Client: The target is a bacterial DUF3806 domain-containing protein.

Target sequence: MSDEIPTRFDPLPAALQTHLQHQRSLIAARVAAGFPTLPVQWPLAASTLQRVIDAKLIDRADCDGWEALGVAFGDTLAQRVPGLAWMQVTDAWGIDAVLRYADSSLQIGASTLLLKRVEQGEIIDIAHLLAWLEEFVATRADDYA

Starting minibinder: MRKSPRTLIEEAYNFLRELRRKSRSLYISRKALERIERILREEEMSLENAREAFKLAQEAYYLMRIPGPYAVMRVLLDALREEIEEA

Consultant: Every structure and outcome here comes from prediction, and none from measurement.

Client: What does I66K do in the binder?

Consultant: It performs about level with the starting design in silico. The loop isoleucine rests against the target's W93. Lysine keeps that contact, hydrogen bonds to the W93 backbone and forms a salt bridge with target D96. However, binder R24 and L26 lose their contacts with target T7 and Y144, which may offset the gain. The starting design remains the current lead.

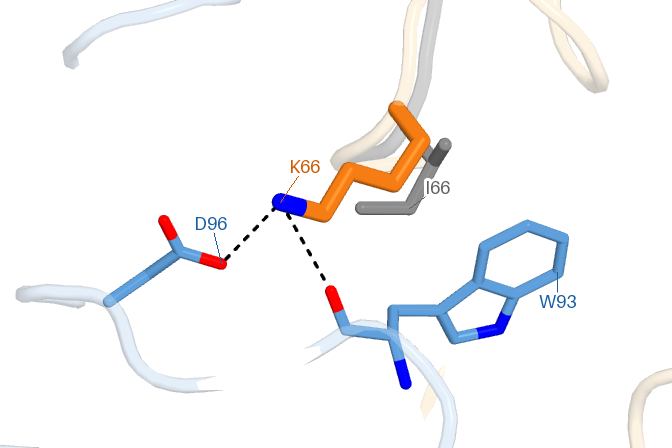
Close-up of I66K, with the old side chain gray, the new one orange, and target residues W93 and D96 blue. The close-ups each come from a single predicted structure, whose polar contacts are dashed; the description keeps to bonds found in a majority of the models.

Client: How about R24S, in another binder loop?

Consultant: This variant outperforms the current lead in silico and takes its place. Arginine uses its backbone to hydrogen bond with target T7, whereas serine sits against target E4. Nearby, binder S23 gains a hydrogen bond to target D91, and binder S25 meets target S105. A smaller side chain may let this loop settle more closely.

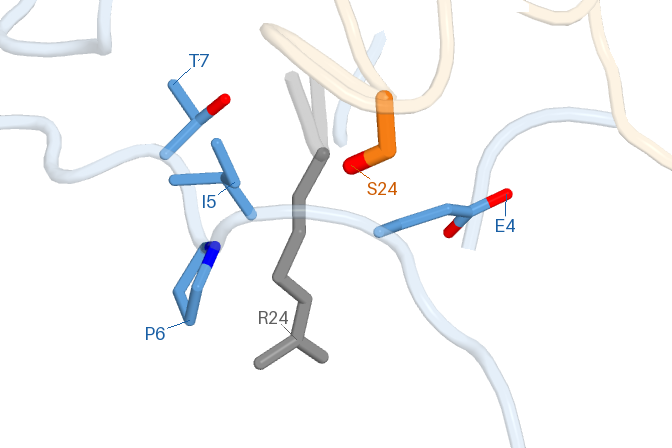
The R24S mutation beside target residues E4, I5, P6 and T7.

Client: What happens with P69H?

Consultant: It outperforms the current lead in silico by a wide margin and is carried forward. Both residues lie against target W93 from the binder's fourth helix, so the direct contact explains little. Histidine may offer the tryptophan a better, aromatic partner, or removing proline may relax the helix. Binder Y61 also trades its hydrogen bond to target E122 for contact with target K116.

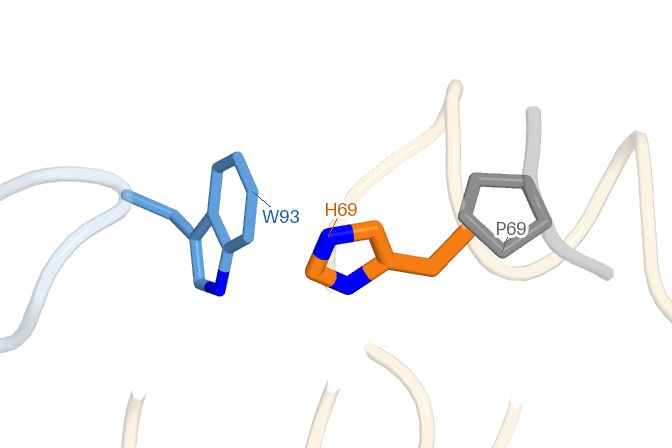
The P69H mutation next to the target's W93.

Client: And E59D, in the binder's third helix?

Consultant: The variant underperforms heavily in silico, so E59 stays. Aspartate, like glutamate, touches the target's W132 and F136 and forms a salt bridge with its R140, so the contacts do not explain the drop. Aspartate's lower tendency to form a helix is one possible cause.

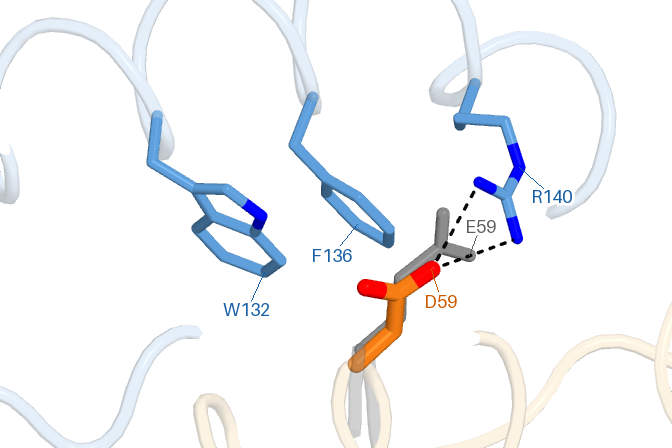
A view of E59D with target residues W132, F136 and R140.

Client: Farther along that helix, how does L63A fare?

Consultant: It falls far behind, underperforming the current lead in silico, and is dropped. Leucine nestles against the target's I108 and F136, while its backbone hydrogen bonds to that of target G109. The alanine variant has no reliably predicted placement, so its contacts cannot be described. A methyl group is probably too small to cover this hydrophobic patch.

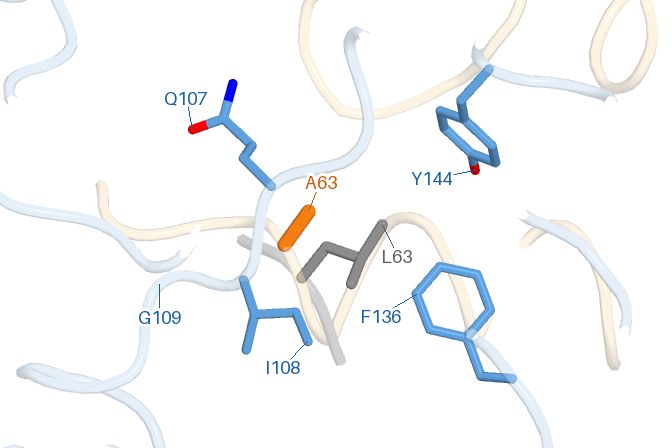
The L63A site with target residues Q107, I108, G109, F136 and Y144.

Client: What comes of S23M?

Consultant: In silico it underperforms by a large margin, and serine is retained. This loop serine hydrogen bonds to the backbone of target A92. Methionine gives that up, leaning on target W93 and making a backbone hydrogen bond to target T7. The loop may need a small polar residue here more than extra hydrophobic contact.

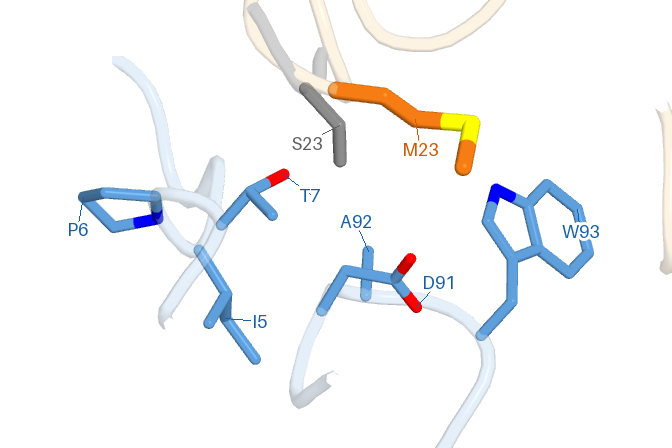
The S23M mutation among target residues including T7, A92 and W93.

Client: In the same loop, what about L26A?

Consultant: This one outperforms in silico and becomes the current lead. Leucine only grazes the target's D91, W93 and Q107, while alanine sits against W93. Binder S23 also gains contact with that tryptophan, and binder H69 hydrogen bonds to it. Trimming a poorly used side chain seems to let the binder close around the ring.

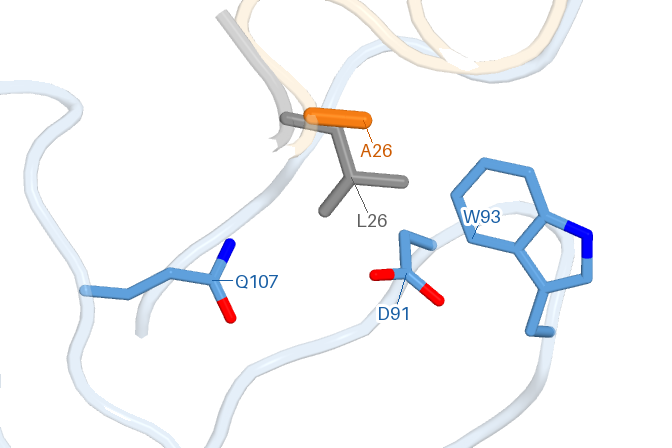
A view of L26A with target residues D91, W93 and Q107.

Client: How does S23Y compare?

Consultant: It underperforms the current lead in silico and is set aside. Serine now hydrogen bonds to target T7 and touches target W93. Tyrosine lies against the target's A92 and W93 but lacks the hydrogen bond, and binder K22 and A26 lose touch with W93. As with methionine, bulk appears to suit this position poorly.

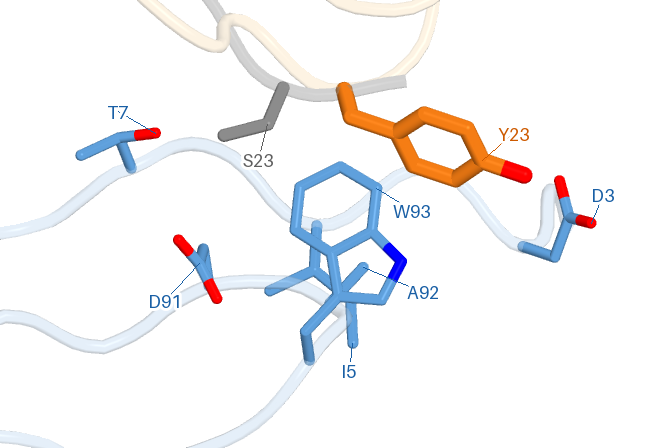
The S23Y mutation near target residues including T7, A92 and W93.

Client: What is the result for R65Y, in the loop after the third helix?

Consultant: It underperforms sharply in silico, so arginine stays. R65 forms salt bridges with the target's D91 and D96. Tyrosine keeps the hydrogen bonds to target Q107 and T112 and spreads over target D96, V98, Q107 and G109, but cannot balance the acidic pair. Binder L63 also loses its contacts with target I108, G109 and Y144. Both losses plausibly contribute.

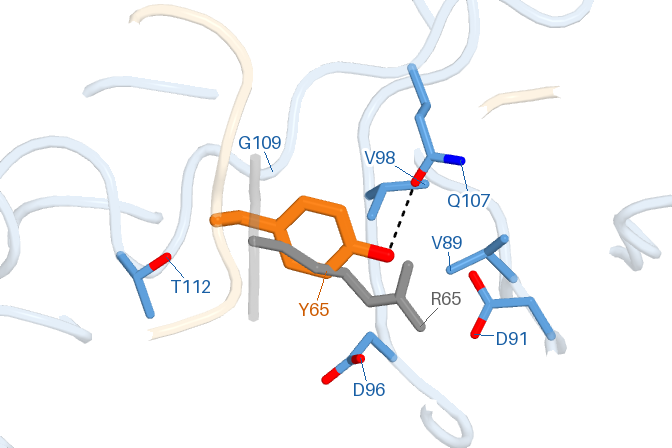
The R65Y mutation with target residues including D91, D96, V98 and Q107.

Client: Does Y61W change anything?

Consultant: The variant roughly matches the current lead in silico and is not adopted. From the third helix, either aromatic residue rests on target K116 and hydrogen bonds to it through the binder's backbone. Tryptophan also reaches target R117, to no evident benefit. The shared K116 contacts may matter more than ring size.

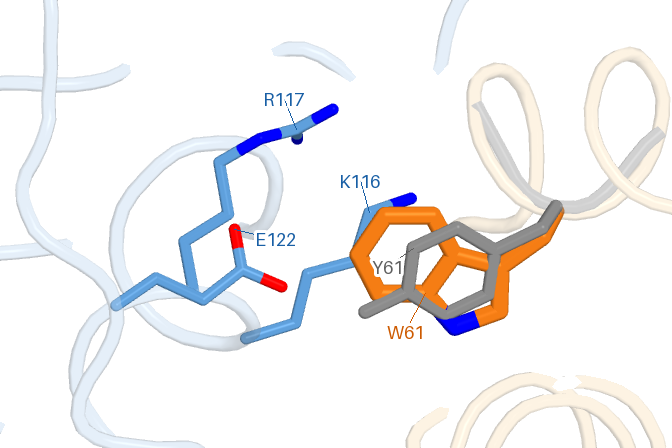
A view of Y61W with target residues K116, R117 and E122.

Client: And the loop mutation S29R?

Consultant: It underperforms the current lead greatly in silico and is discarded. Serine fits against the target's D143 and Y144. Arginine keeps those contacts and adds a salt bridge to D143, but brings its positive charge close to target R140. That repulsion may outweigh the new pairing, especially as binder S24 and Y61 lose backbone hydrogen bonds to the target.

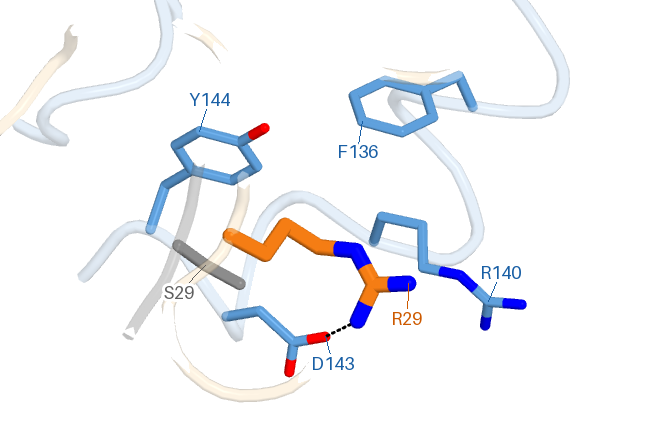
The S29R mutation beside target residues F136, R140, D143 and Y144.

Client: Back in the third helix, what does E59T do?

Consultant: It comes out about even in silico, and the current lead keeps glutamate. Threonine still touches the target's W132 and F136 but gives up the salt bridge to its R140. Since aspartate preserves that bridge and fares far worse, the bridge does not appear to decide the outcome here.

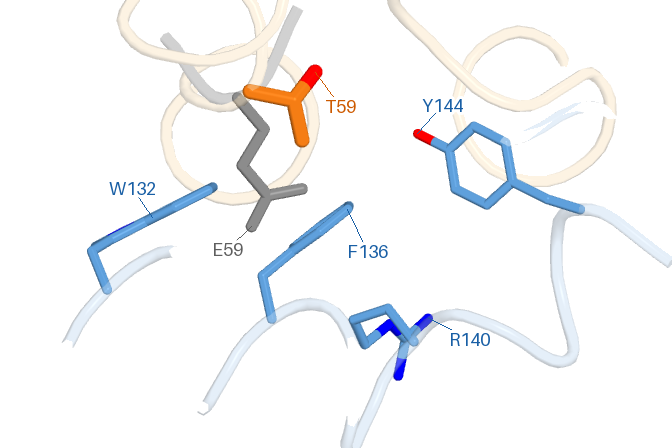
The E59T mutation with target residues W132, F136, R140 and Y144.

Client: How does I28L turn out?

Consultant: In silico it underperforms the current lead, so isoleucine remains. Either loop residue only brushes target Y144, and binder S25 even gains a hydrogen bond to target Q107. The contacts leave this result unexplained.

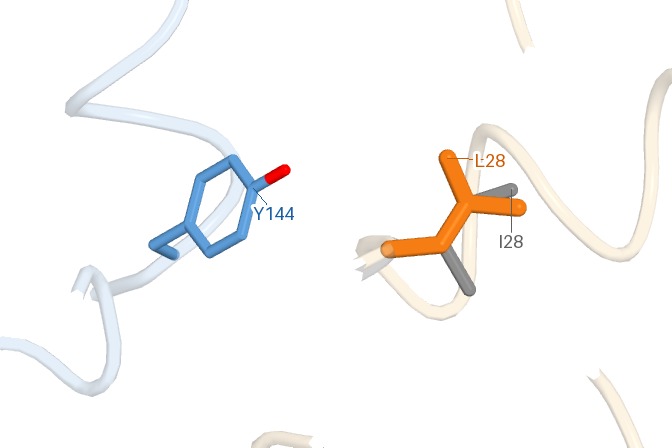
A view of I28L near the target's Y144.

Client: What about L63N?

Consultant: Asparagine underperforms leucine in silico and is not kept. In the current lead, leucine touches the target's I108, F136 and Y144. Asparagine holds on to I108 and hydrogen bonds to the backbone of target Q107, but loses the aromatic neighbors and the backbone bond to target G109. A polar amide seems a poor substitute on this hydrophobic surface.

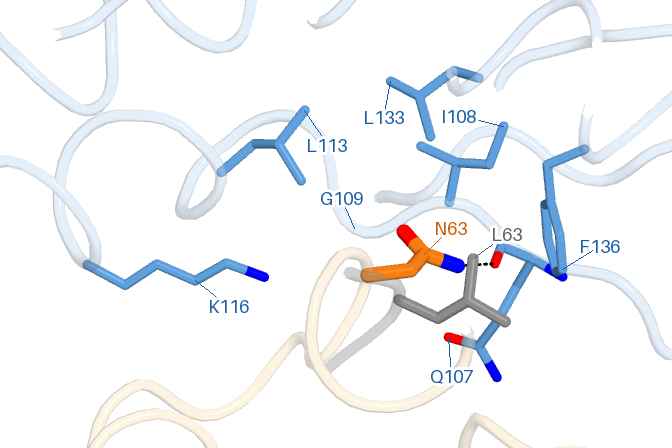
The L63N mutation among target residues including Q107, I108, G109 and F136.

Client: In the fourth helix, how does R74V fare?

Consultant: This variant underperforms in silico, leaving the current lead unchanged. Arginine lies along the target's Q120 and E122 and forms a salt bridge with the latter. Valine hardly reaches either, which suggests that length and positive charge are useful here.

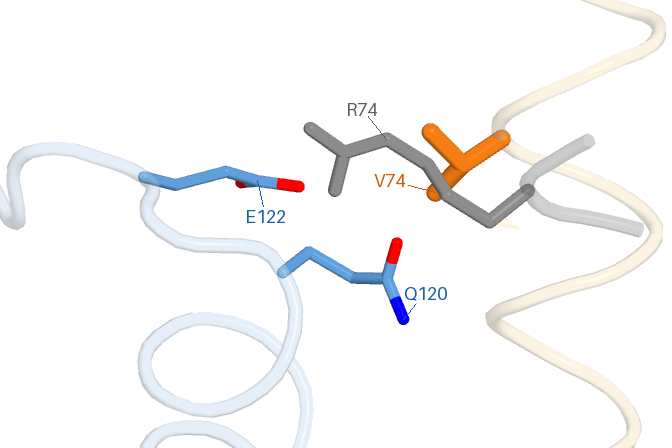
The R74V mutation opposite target residues Q120 and E122.

Client: What does L63H give?

Consultant: It underperforms by a wide margin in silico, so leucine stays. Histidine preserves the contacts with target I108 and F136 and the backbone bond to target G109, and adds a hydrogen bond to the backbone of target Q107. It loses target Y144, though, and binder H69 no longer hydrogen bonds to target W93. Burying a polar ring may be costly, but the contacts do not show why it does worse than asparagine.

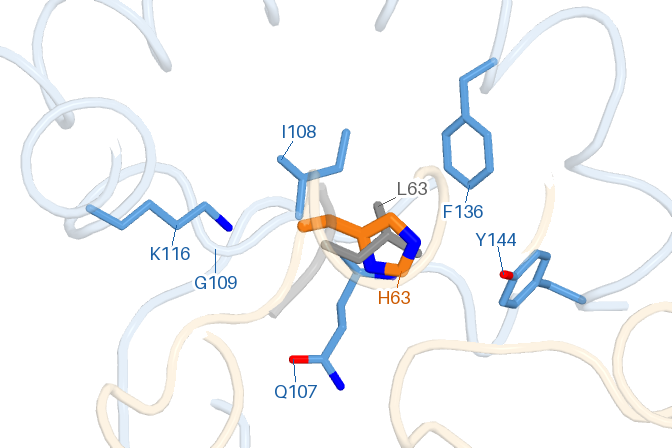
A view of L63H with target residues including Q107, I108, F136 and Y144.

Client: And Y62M, one residue earlier?

Consultant: Methionine outperforms tyrosine in silico, making this variant the current lead. Tyrosine touches target W132 and makes a backbone hydrogen bond to target K116. Methionine keeps both and also reaches the target's R117 and L129. Its flexible, nonpolar side chain probably follows the surface of these target helices better than a rigid ring.

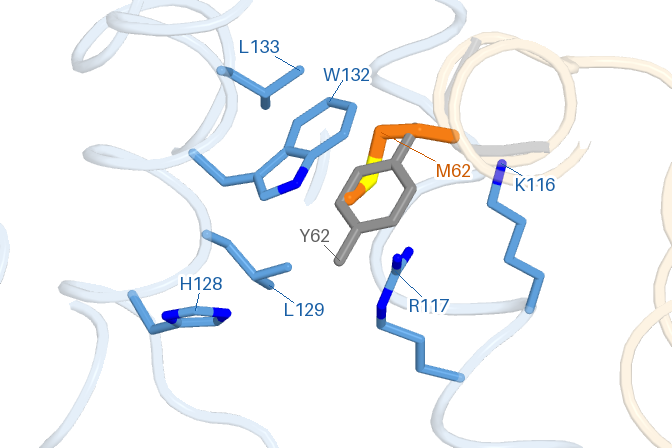
The Y62M mutation with target residues including K116, R117, L129 and W132.

Client: Which design is best overall?

Consultant: The variant combining R24S, L26A, Y62M and P69H, which far outperforms the starting design in silico and has a confidently predicted interface.

Its sequence is: MRKSPRTLIEEAYNFLRELRRKSSSAYISRKALERIERILREEEMSLENAREAFKLAQEAYMLMRIPGHYAVMRVLLDALREEIEEA

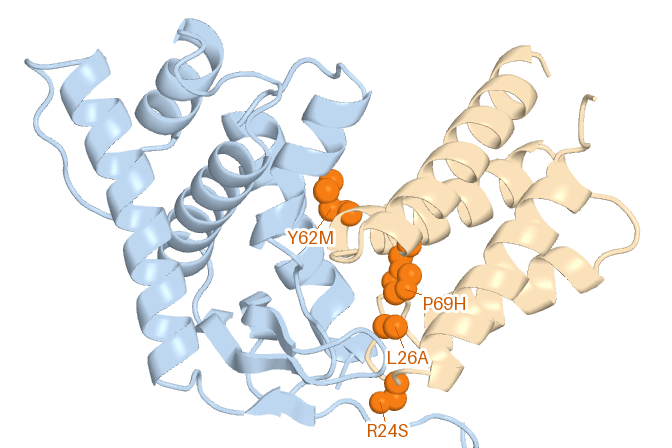
The whole final complex, with the target pale blue, the binder pale orange, and side chains that differ from the start as orange spheres.

Client: What does this target want from a binder?

Consultant: The predictions favor a hydrophobic center on the binder's third helix: leucine at 63 against the target's I108, F136 and Y144, and methionine at 62 against its L129 and W132. They also favor arginine at binder 65, facing target D91 and D96, and at binder 74, facing target E122.

Around target W93, they prefer histidine at binder 69 and a compact loop, with serine at 23 and alanine at 26. Serine at 24 suits the part of that loop beside the target's N-terminal stretch. There is some latitude at binder 59, 61 and 66, which accept threonine, tryptophan and lysine respectively.

On the binder, the predictions argue against bulk at 23, leucine at 28, aspartate at 59, a tiny or polar residue at 63, and losing the arginine at 65 or 74. They also disfavor arginine at 29, where reaching the target's acidic D143 means approaching its basic R140.